The target is a bacterial DUF86 domain-containing protein, and the sequence used here may be just one domain of it. Its site combines a helical surface, bearing both charged and nonpolar side chains, with neighbouring loops. The binder is a 92-residue minibinder.

Target sequence: MIDPELVARKAGLIEKDLIVLGEALKKQATPQLDAPAQALFERLLERMIGRMIDINFHLITESGRPAPKDYHESFVELGRMSILEPTFAKHISVSAGLRNRIAHEYDEIDPAKLLEAARDAVKDIPNYLKQVLEHTSST

Starting binder: RLTARESLREGFRAKGPLMAEVGELALRAFQARRGAPVSEGVADFVEALRRRGIRPSPEAADVLMPLLRVFRYSEEEQEEAQEAFKEVLRRQ

Computed backbone of the complex, before any changes:
């Protein structure tokens, strides 16, 4: 069965990382990232996106539906379930590709693209959390 | 209506036959180690992969995330399992 307290706990952990990410972005004056800054942004993004994917799979598998074939489809499926607005679900689903690149690759991600993703995350992830938490509080 | 484990199996099958086999090996490892430290399930899963000639991969690690939730491991246990498997990947 869906566990609303599990979802709330993971959302809280994501919110803590969003605060750290937002603070780090305010301090980042240039597109040049030194190695510690690159590592911080990669770690925060990988962890937040991973926790969103875990929430997605929890909601899908505990609803009696087939699990999505990949992390990208986990977001799209929440759109089909009306947990996320469908256009937004497709928009945020690109974060699965970013997480996979961070988690699976040995090479650095282009710093400009990493910063762009971080800026998108501070805008998009709060909306994801709002919609997911509204769903779990009303069910 | 599918149970959570049936749901996972359908997802593994949808990724193709290799990942269906990987998913079944993971399910066996964690079913057999129910109640044991999560690291023992990870070790069994890695050994099962190697015995079948399947090199542990980031895609195989990604099987663990939804599976450990279905087996109701704690957040701390999930983090432990993820770190253990990442260490396996780093050594390769």
């Amino acid at each position: 069965m869906i566990d609303p307290e599990l979802v709330a706990r993971k959302a809280g952990l994501i919110e803590k990382d969003l605060i750290v990410l937002g603070e780090a972005l305010k301090k980042q004056a240039t597109p040049q990232l030194d190695a510690p800054a690159q590592a911080l942004f990669e770690r925060l993004l990988e962890r937040m996106i991973g926790r969103m994917i875990d929430i997605n799979f929890h909601l899908i598998t505990e609803s009696g539906r087939p699990a999505p074939k990949d992390y990208h489809e986990s977001f799209v499926e929440l759109g089909r379930m009306s947990i996320l607005e469908p256009t937004f679900a497709k928009h945020i689903s690109v974060s699965a590709g970013l997480r996979n690149r961070i988690a699976h690759e040995y090479d650095e991600i282009d710093p400009a693209k990493l910063l762009e993703a971080a800026r998108d995350a501070v805008k998009d992830i709060p909306n994801y959390l709002k919609q997911v938490l509204e769903h779990t509080s009303s069910t | 209506r599918l149970t959570a484990r049936e749901s996972l199996r359908e997802g593994f099958r949808a990724k193709g036959p290799l990942m269906a086999e990987v998913g079944e090996l993971a399910l066996r490892a964690f079913q057999a180690r129910r109640g044991a430290p999560v690291s023992e399930g990870v070790a069994d899963f890695v050994e099962a992969l190697r015995r079948r000639g399947i090199r542990p991969s980031p895609e195989a690690a990604d099987v663990l995330m939804p599976l450990l939730r279905v087996f109701r491991y704690s957040e701390e246990e999930q983090e432990e399992a993820q770190e253990a498997f990442k260490e396996v990947l780093r050594r390769q």

All structures and outcomes here are computed, and none is measured. Each variant is compared with the reference, the best design up to that point. Mutations always refer to the binder.

## Variant 1: G11S

Problem: G11, in the binder's helix 1, only grazes the target loop at A67, P68 and K69. What does adding a small side chain with G11S do?

Solution: The predicted effect is strongly negative, and the binder has no reliable placement on the target. Glycine may leave room for a close approach that even serine obstructs.

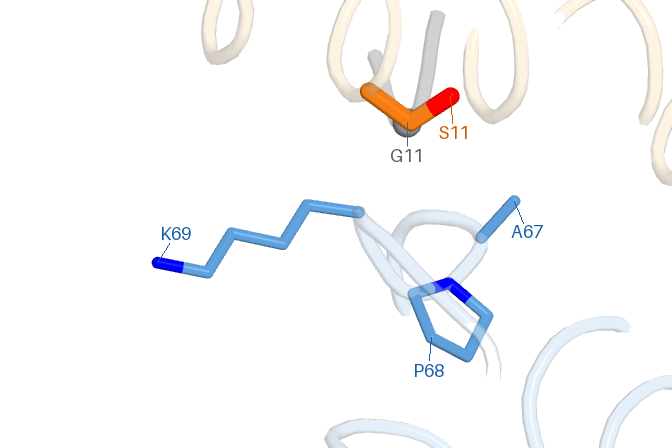
G11S beside target A67, P68 and K69, with the old side chain gray, the new one orange and target residues blue. The close-ups each come from a single predicted structure, whose polar contacts are dashed; the text follows the consensus of the predictions, so the two can differ.

## Variant 2: K15Y

Problem: Binder K15, also in helix 1, lies against target K69 and hydrogen-bonds to its backbone. How does the aromatic K15Y fare?

Solution: The predicted effect is large and negative, with no trustworthy complex emerging. A stiff ring probably cannot copy the way flexible lysine reaches that backbone.

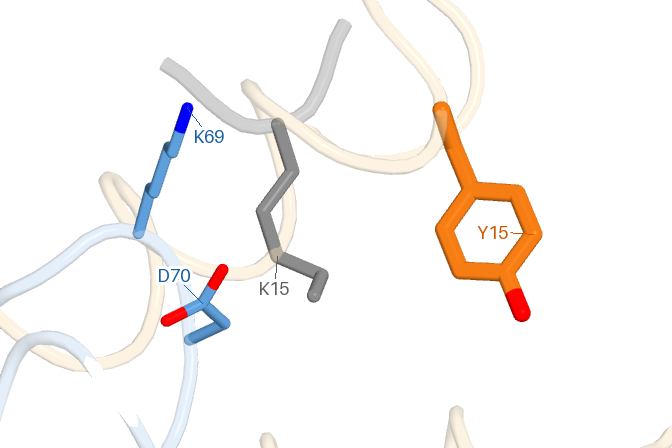
K15Y, overlaid on the reference pose, near target K69 and D70.

## Variant 3: E79D

Problem: In helix 5, binder E79 forms a salt bridge with target R51. E79D keeps the charge on a shorter side chain. What follows?

Solution: The predicted effect is positive, and this variant becomes the reference. D79 has no stable contact with the target, while binder P66 and R69 pick up contacts with target Y71. The binder may settle differently, but the contacts do not clearly explain the gain.

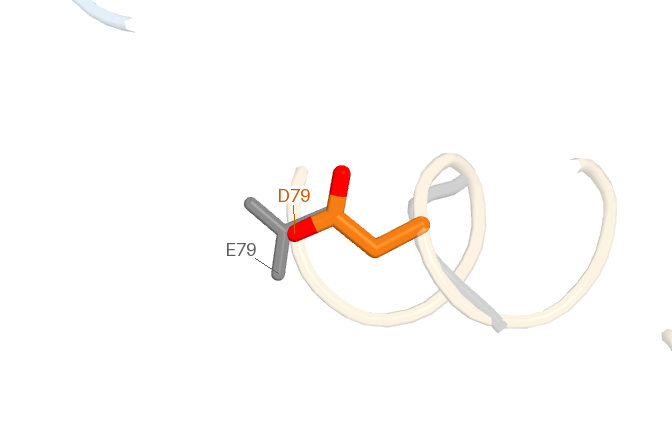
E79D, with no target residue near enough to be drawn.

## Variant 4: R69W

Problem: Binder R69, in helix 4, pairs with target D54, hydrogen-bonds to Y71 and the G50 backbone, and rests on I53. What happens with R69W?

Solution: Here the predicted effect is strongly negative. The tryptophan lies against target L6, K10 and H58 instead, and binder R72 loses a salt bridge to target D3. The new packing seems a poor substitute for arginine's charge and hydrogen bonds.

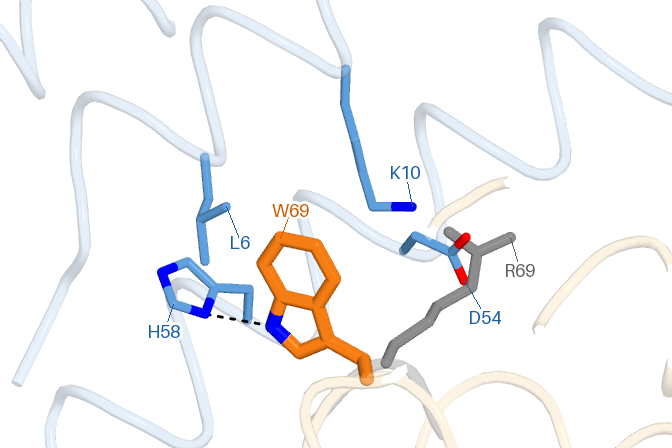
R69W among target L6, K10, D54 and H58.

## Variant 5: E75W

Problem: Binder E75, in helix 5, makes salt bridges with target K10 and R51 and sits near the similarly charged D54. How does E75W change things?

Solution: This mutation has a positive predicted effect and joins E79D in the reference. W75 packs against target R43, E46, R47, G50 and R51, and binder E76 now pairs with R51. Long charged side chains have nonpolar stems, and glycine leaves a space, so this patch plausibly suits a broad ring. Removing the repulsion from D54 may also help.

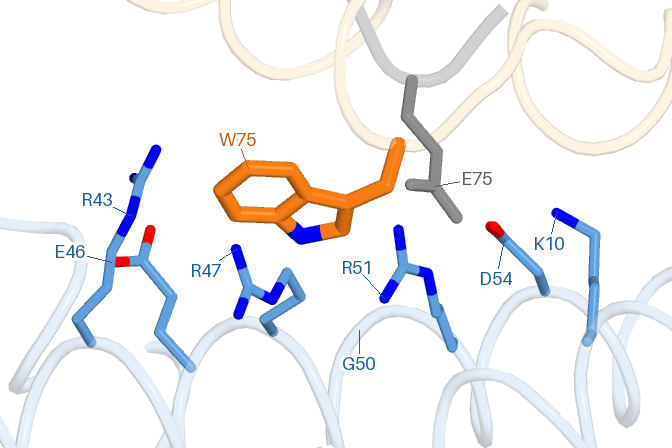
E75W with target K10, R43, E46, R47, G50, R51 and D54.

## Variant 6: W75P

Problem: Binder W75 now covers the target helix between R43 and R51. What does W75P do there?

Solution: The predicted effect is sharply negative, and the binder's position becomes uncertain. Proline removes the ring's broad surface and, lacking a backbone NH, may also distort helix 5.

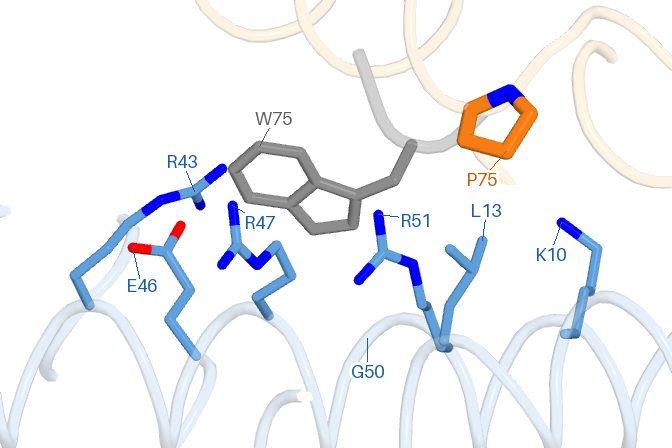
W75P near target R43, E46, R47, G50 and R51.

## Variant 7: M65Y

Problem: Binder M65, in helix 4, by now only brushes target Y71. What comes of placing a ring here with M65Y?

Solution: A negative effect is predicted. Y65 also makes only glancing contact with target Y71, so the ring adds little packing. The contacts leave the decline unexplained.

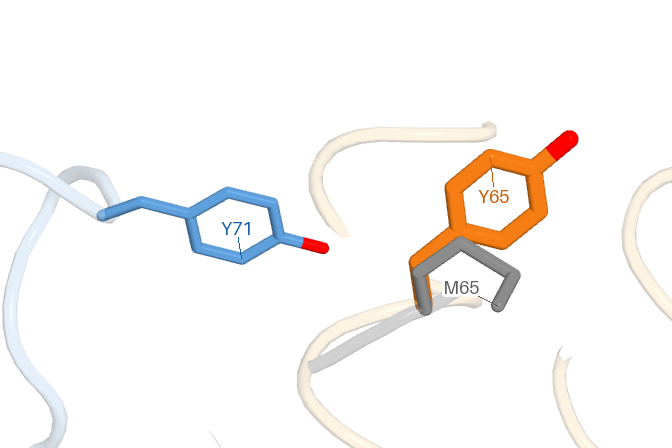
M65Y beside target Y71.

## Variant 8: P66M

Problem: Binder P66, in helix 4, rests on target F57. How does the longer, more flexible side chain of P66M fare?

Solution: The predicted effect is positive, so the reference now carries E79D/E75W/P66M. M66 keeps the F57 contact and extends to target A67 and K69, although binder R69 loses its hydrogen bonds to target G50 and Y71. Methionine's reach probably lets it span the gap between the target's helix and loop.

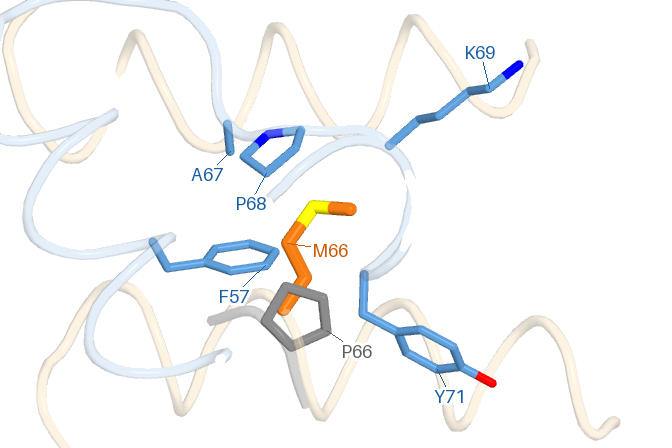
P66M with target F57, A67, P68, K69 and Y71.

## Variant 9: Q78G

Problem: Binder Q78, in helix 5, hydrogen-bonds to target D54. What happens when Q78G removes the side chain?

Solution: The predicted effect is negative, and by a wide margin. G78 holds no lasting contact, the binder shifts, and its R1 and L2 lose their hydrogen bonds to the backbone of target E62 and G64. The bond to D54 may help fix the binder's orientation, and glycine may also loosen the helix.

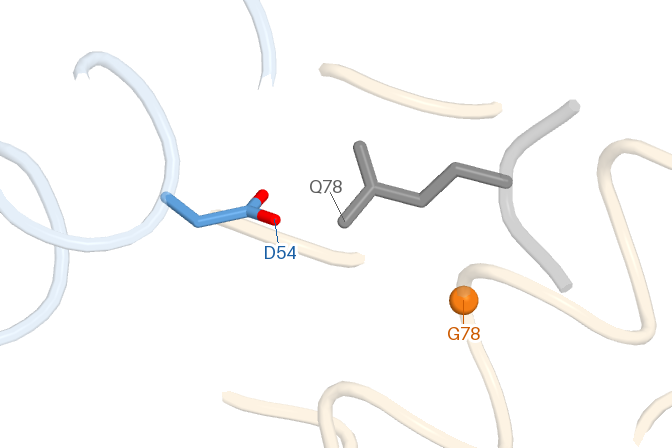
Q78G beside target D54.

## Variant 10: S7F

Problem: Binder S7, in helix 1, nestles against target T61 and P66 and hydrogen-bonds to the backbone of R65 and A67. What does the bulkier S7F do?

Solution: Its predicted effect is strongly negative. F7 extends its packing to target F57 and I60, but the hydrogen bonds vanish, and binder L2 lets go of target G64 and P66. The ring likely pries the binder away from this loop.

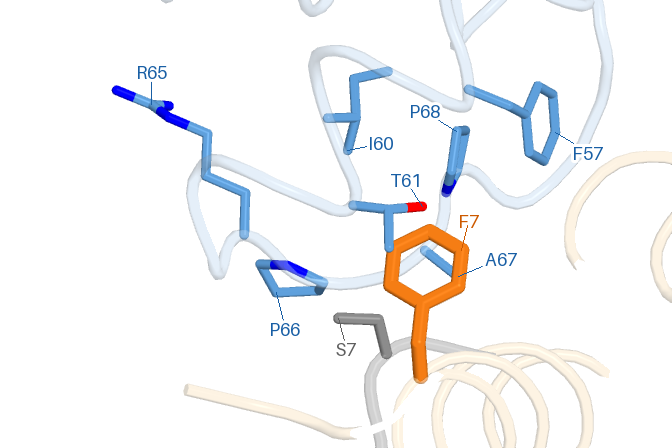
S7F among target F57, I60, T61, R65, P66 and A67.

## Variant 11: R72K

Problem: Binder R72, in the loop between helices 4 and 5, forms salt bridges with target D3 and E62 and leans on L6. R72K keeps the positive charge. What is the result?

Solution: The predicted effect is negative. K72 retains the L6 and E62 contacts but loses D3. Arginine's wide, forked tip seems better able to engage both acids at once.

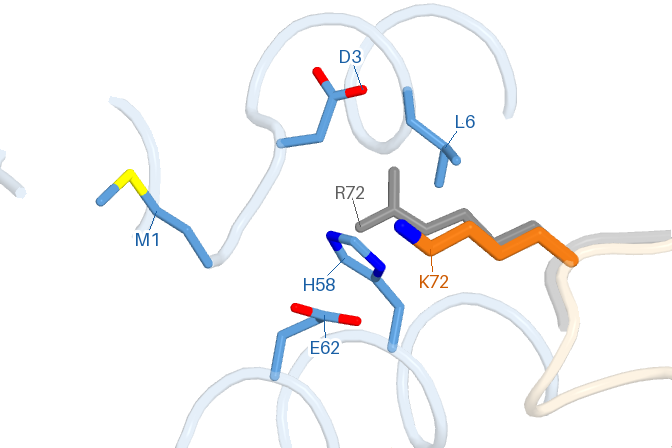
R72K with target D3, L6, H58 and E62.

## Variant 12: Q78N

Problem: Q78N keeps the amide with which binder Q78 hydrogen-bonds to target D54, on a side chain one carbon shorter. How does it compare?

Solution: A large negative effect is predicted. N78 hardly reaches D54, the binder moves, and its first residues again detach from target E62 and G64. Since asparagine and glycine behave alike, glutamine's reach appears to matter.

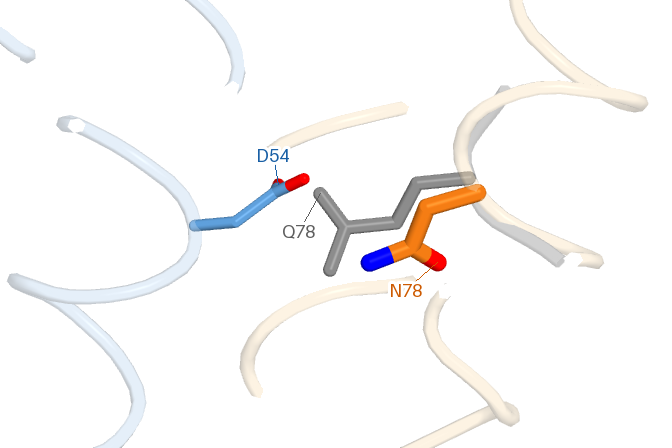
Q78N beside target D54.

## Variant 13: K86W

Problem: Binder K86, farther along helix 5, lies against target Y106. What does K86W bring?

Solution: The predicted effect comes out negative. W86 instead packs against target H104 and hydrogen-bonds to it, while binder V70 loses touch with target F57. The new contact may come at the expense of the fit elsewhere.

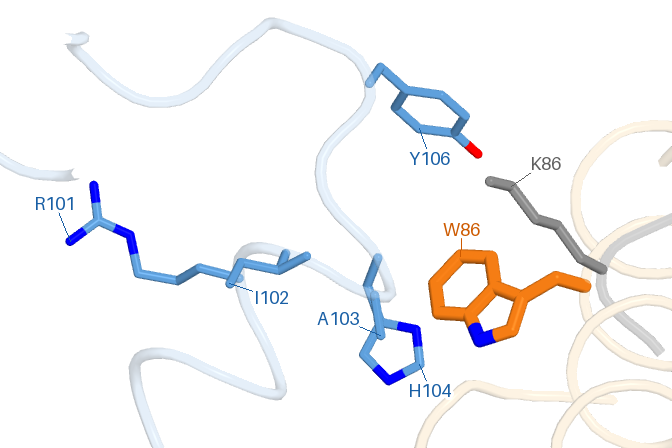
K86W near target R101, I102, A103, H104 and Y106.

## Variant 14: W75D

Problem: In the current reference, binder W75 packs on target R43, R47, G50 and R51. How does an acid fare among these arginines in W75D?

Solution: The predicted effect is negative. D75 forms salt bridges with target K10 and R51 but sits near the like-charged D54, much as the original glutamate did. Binder E76 and Q78 lose their bonds to target R51 and D54, respectively. Charge pairing apparently does not make up for the ring's packing.

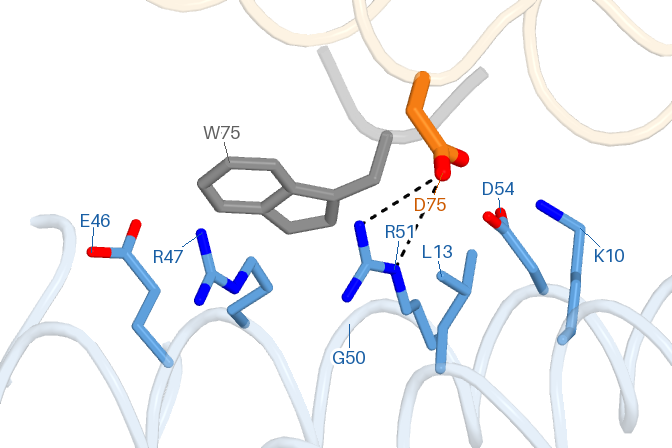
W75D with target K10, R47, G50, R51 and D54.

## Variant 15: W75P

Problem: W75P is now made in a reference that carries M66, again replacing the ring that lies along target R43 to R51. What happens in this setting?

Solution: Once more the predicted effect is strongly negative. P75 only skims target K10 and R51, and the salt bridges from binder E76 to target R51 and from binder D79 to target R43 disappear. Lost packing and a disturbed helix remain plausible causes.

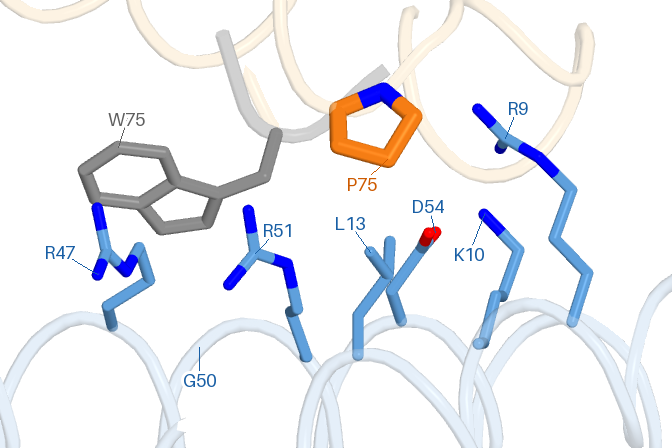
W75P near target K10, L13, R47, G50, R51 and D54.

## Variant 16: R1S

Problem: R1, at the binder's N-terminus, hydrogen-bonds to the backbone of target E62. What does R1S do?

Solution: The predicted effect is neutral, and the reference stays as it is. S1 gives up that bond and merely grazes target G64. A bond from a mobile chain end probably contributes little.

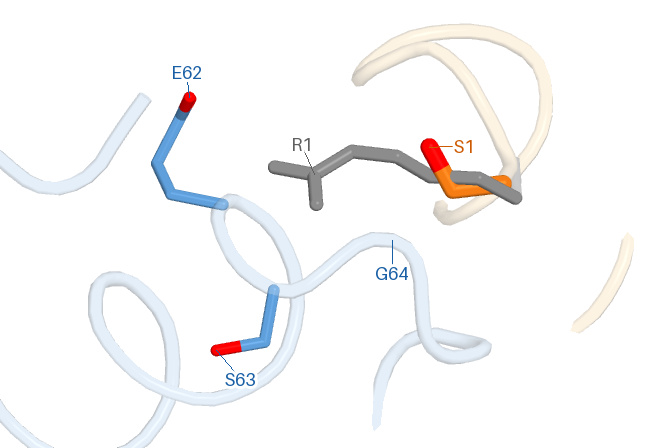
R1S beside target E62, S63 and G64.

## Variant 17: W75N

Problem: W75N puts a small, uncharged amide where binder W75 meets target R43, R47, G50 and R51. How does this variant fare?

Solution: The predicted effect is large and negative. N75 hydrogen-bonds to target K10, and binder E76 loses its pairing with target R51. Asparagine offers neither tryptophan's surface nor aspartate's salt bridges, which may be why it falls further than aspartate.

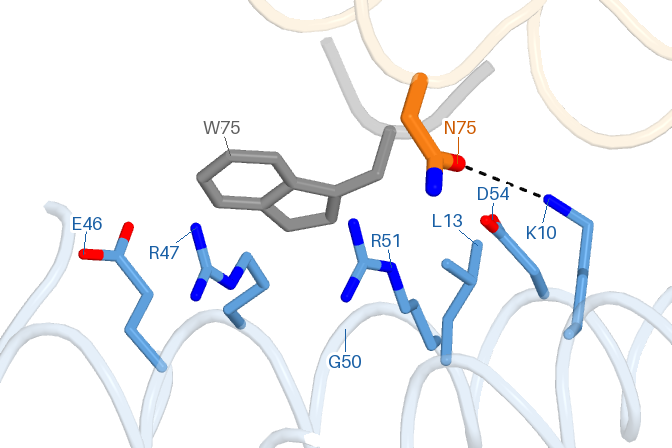
W75N with target K10, R47, G50, R51 and D54.

## Variant 18: M66I

Problem: Binder M66 touches target F57, A67 and K69. M66I keeps the position nonpolar but branches the side chain. What follows?

Solution: The predicted effect is negative. I66 touches only F57, as proline did, and binder V70 loses its own F57 contact. This suggests that reaching the loop matters more than nonpolar character alone.

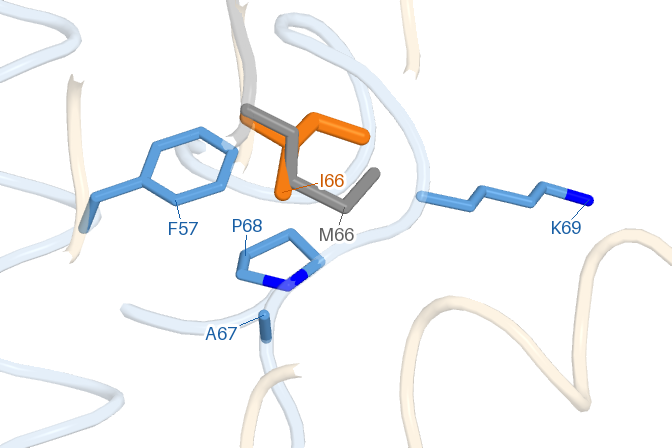
M66I with target F57, A67, P68 and K69.

## What this target wants

The best design overall is E79D/E75W/P66M. It is predicted to be far better than the starting binder, and its interface is modelled with confidence.

Final binder: RLTARESLREGFRAKGPLMAEVGELALRAFQARRGAPVSEGVADFVEALRRRGIRPSPEAADVLMMLLRVFRYSWEEQDEAQEAFKEVLRRQ

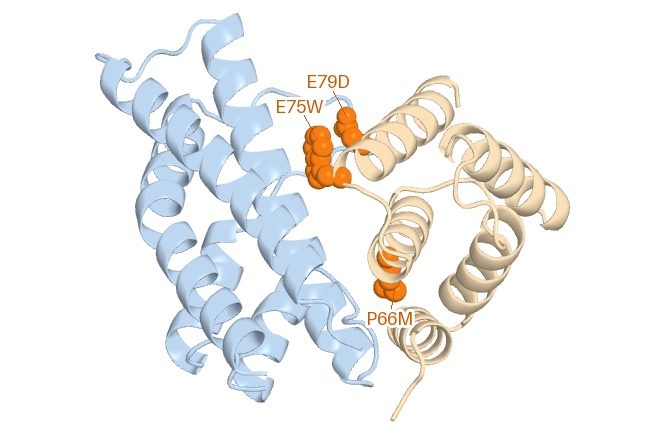
The final complex, with the target pale blue, the binder pale orange and the side chains that differ from the start as orange spheres.

The predictions favor a broad ring at binder position 75, lying over target G50 and the surrounding arginines, and a long, flexible nonpolar side chain at 66, spanning target F57 and the loop at A67 and K69. Around these, they favor polar groups with enough reach: binder R69 and Q78 for target D54, and binder R72 for target D3 and E62. Aspartate is preferred to glutamate at binder position 79, where it pairs with target R43 in the final model, though the reason for that preference is unclear.

Along the target loop from G64 to K69, the predictions favor the binder's small S7 and G11 and its flexible K15, while position 1 tolerates serine. They argue against added bulk at binder positions 7 and 11, the aromatic replacements tried at 15, 65, 69 and 86, shorter side chains at 66, 72 and 78, and proline or small polar residues at 75.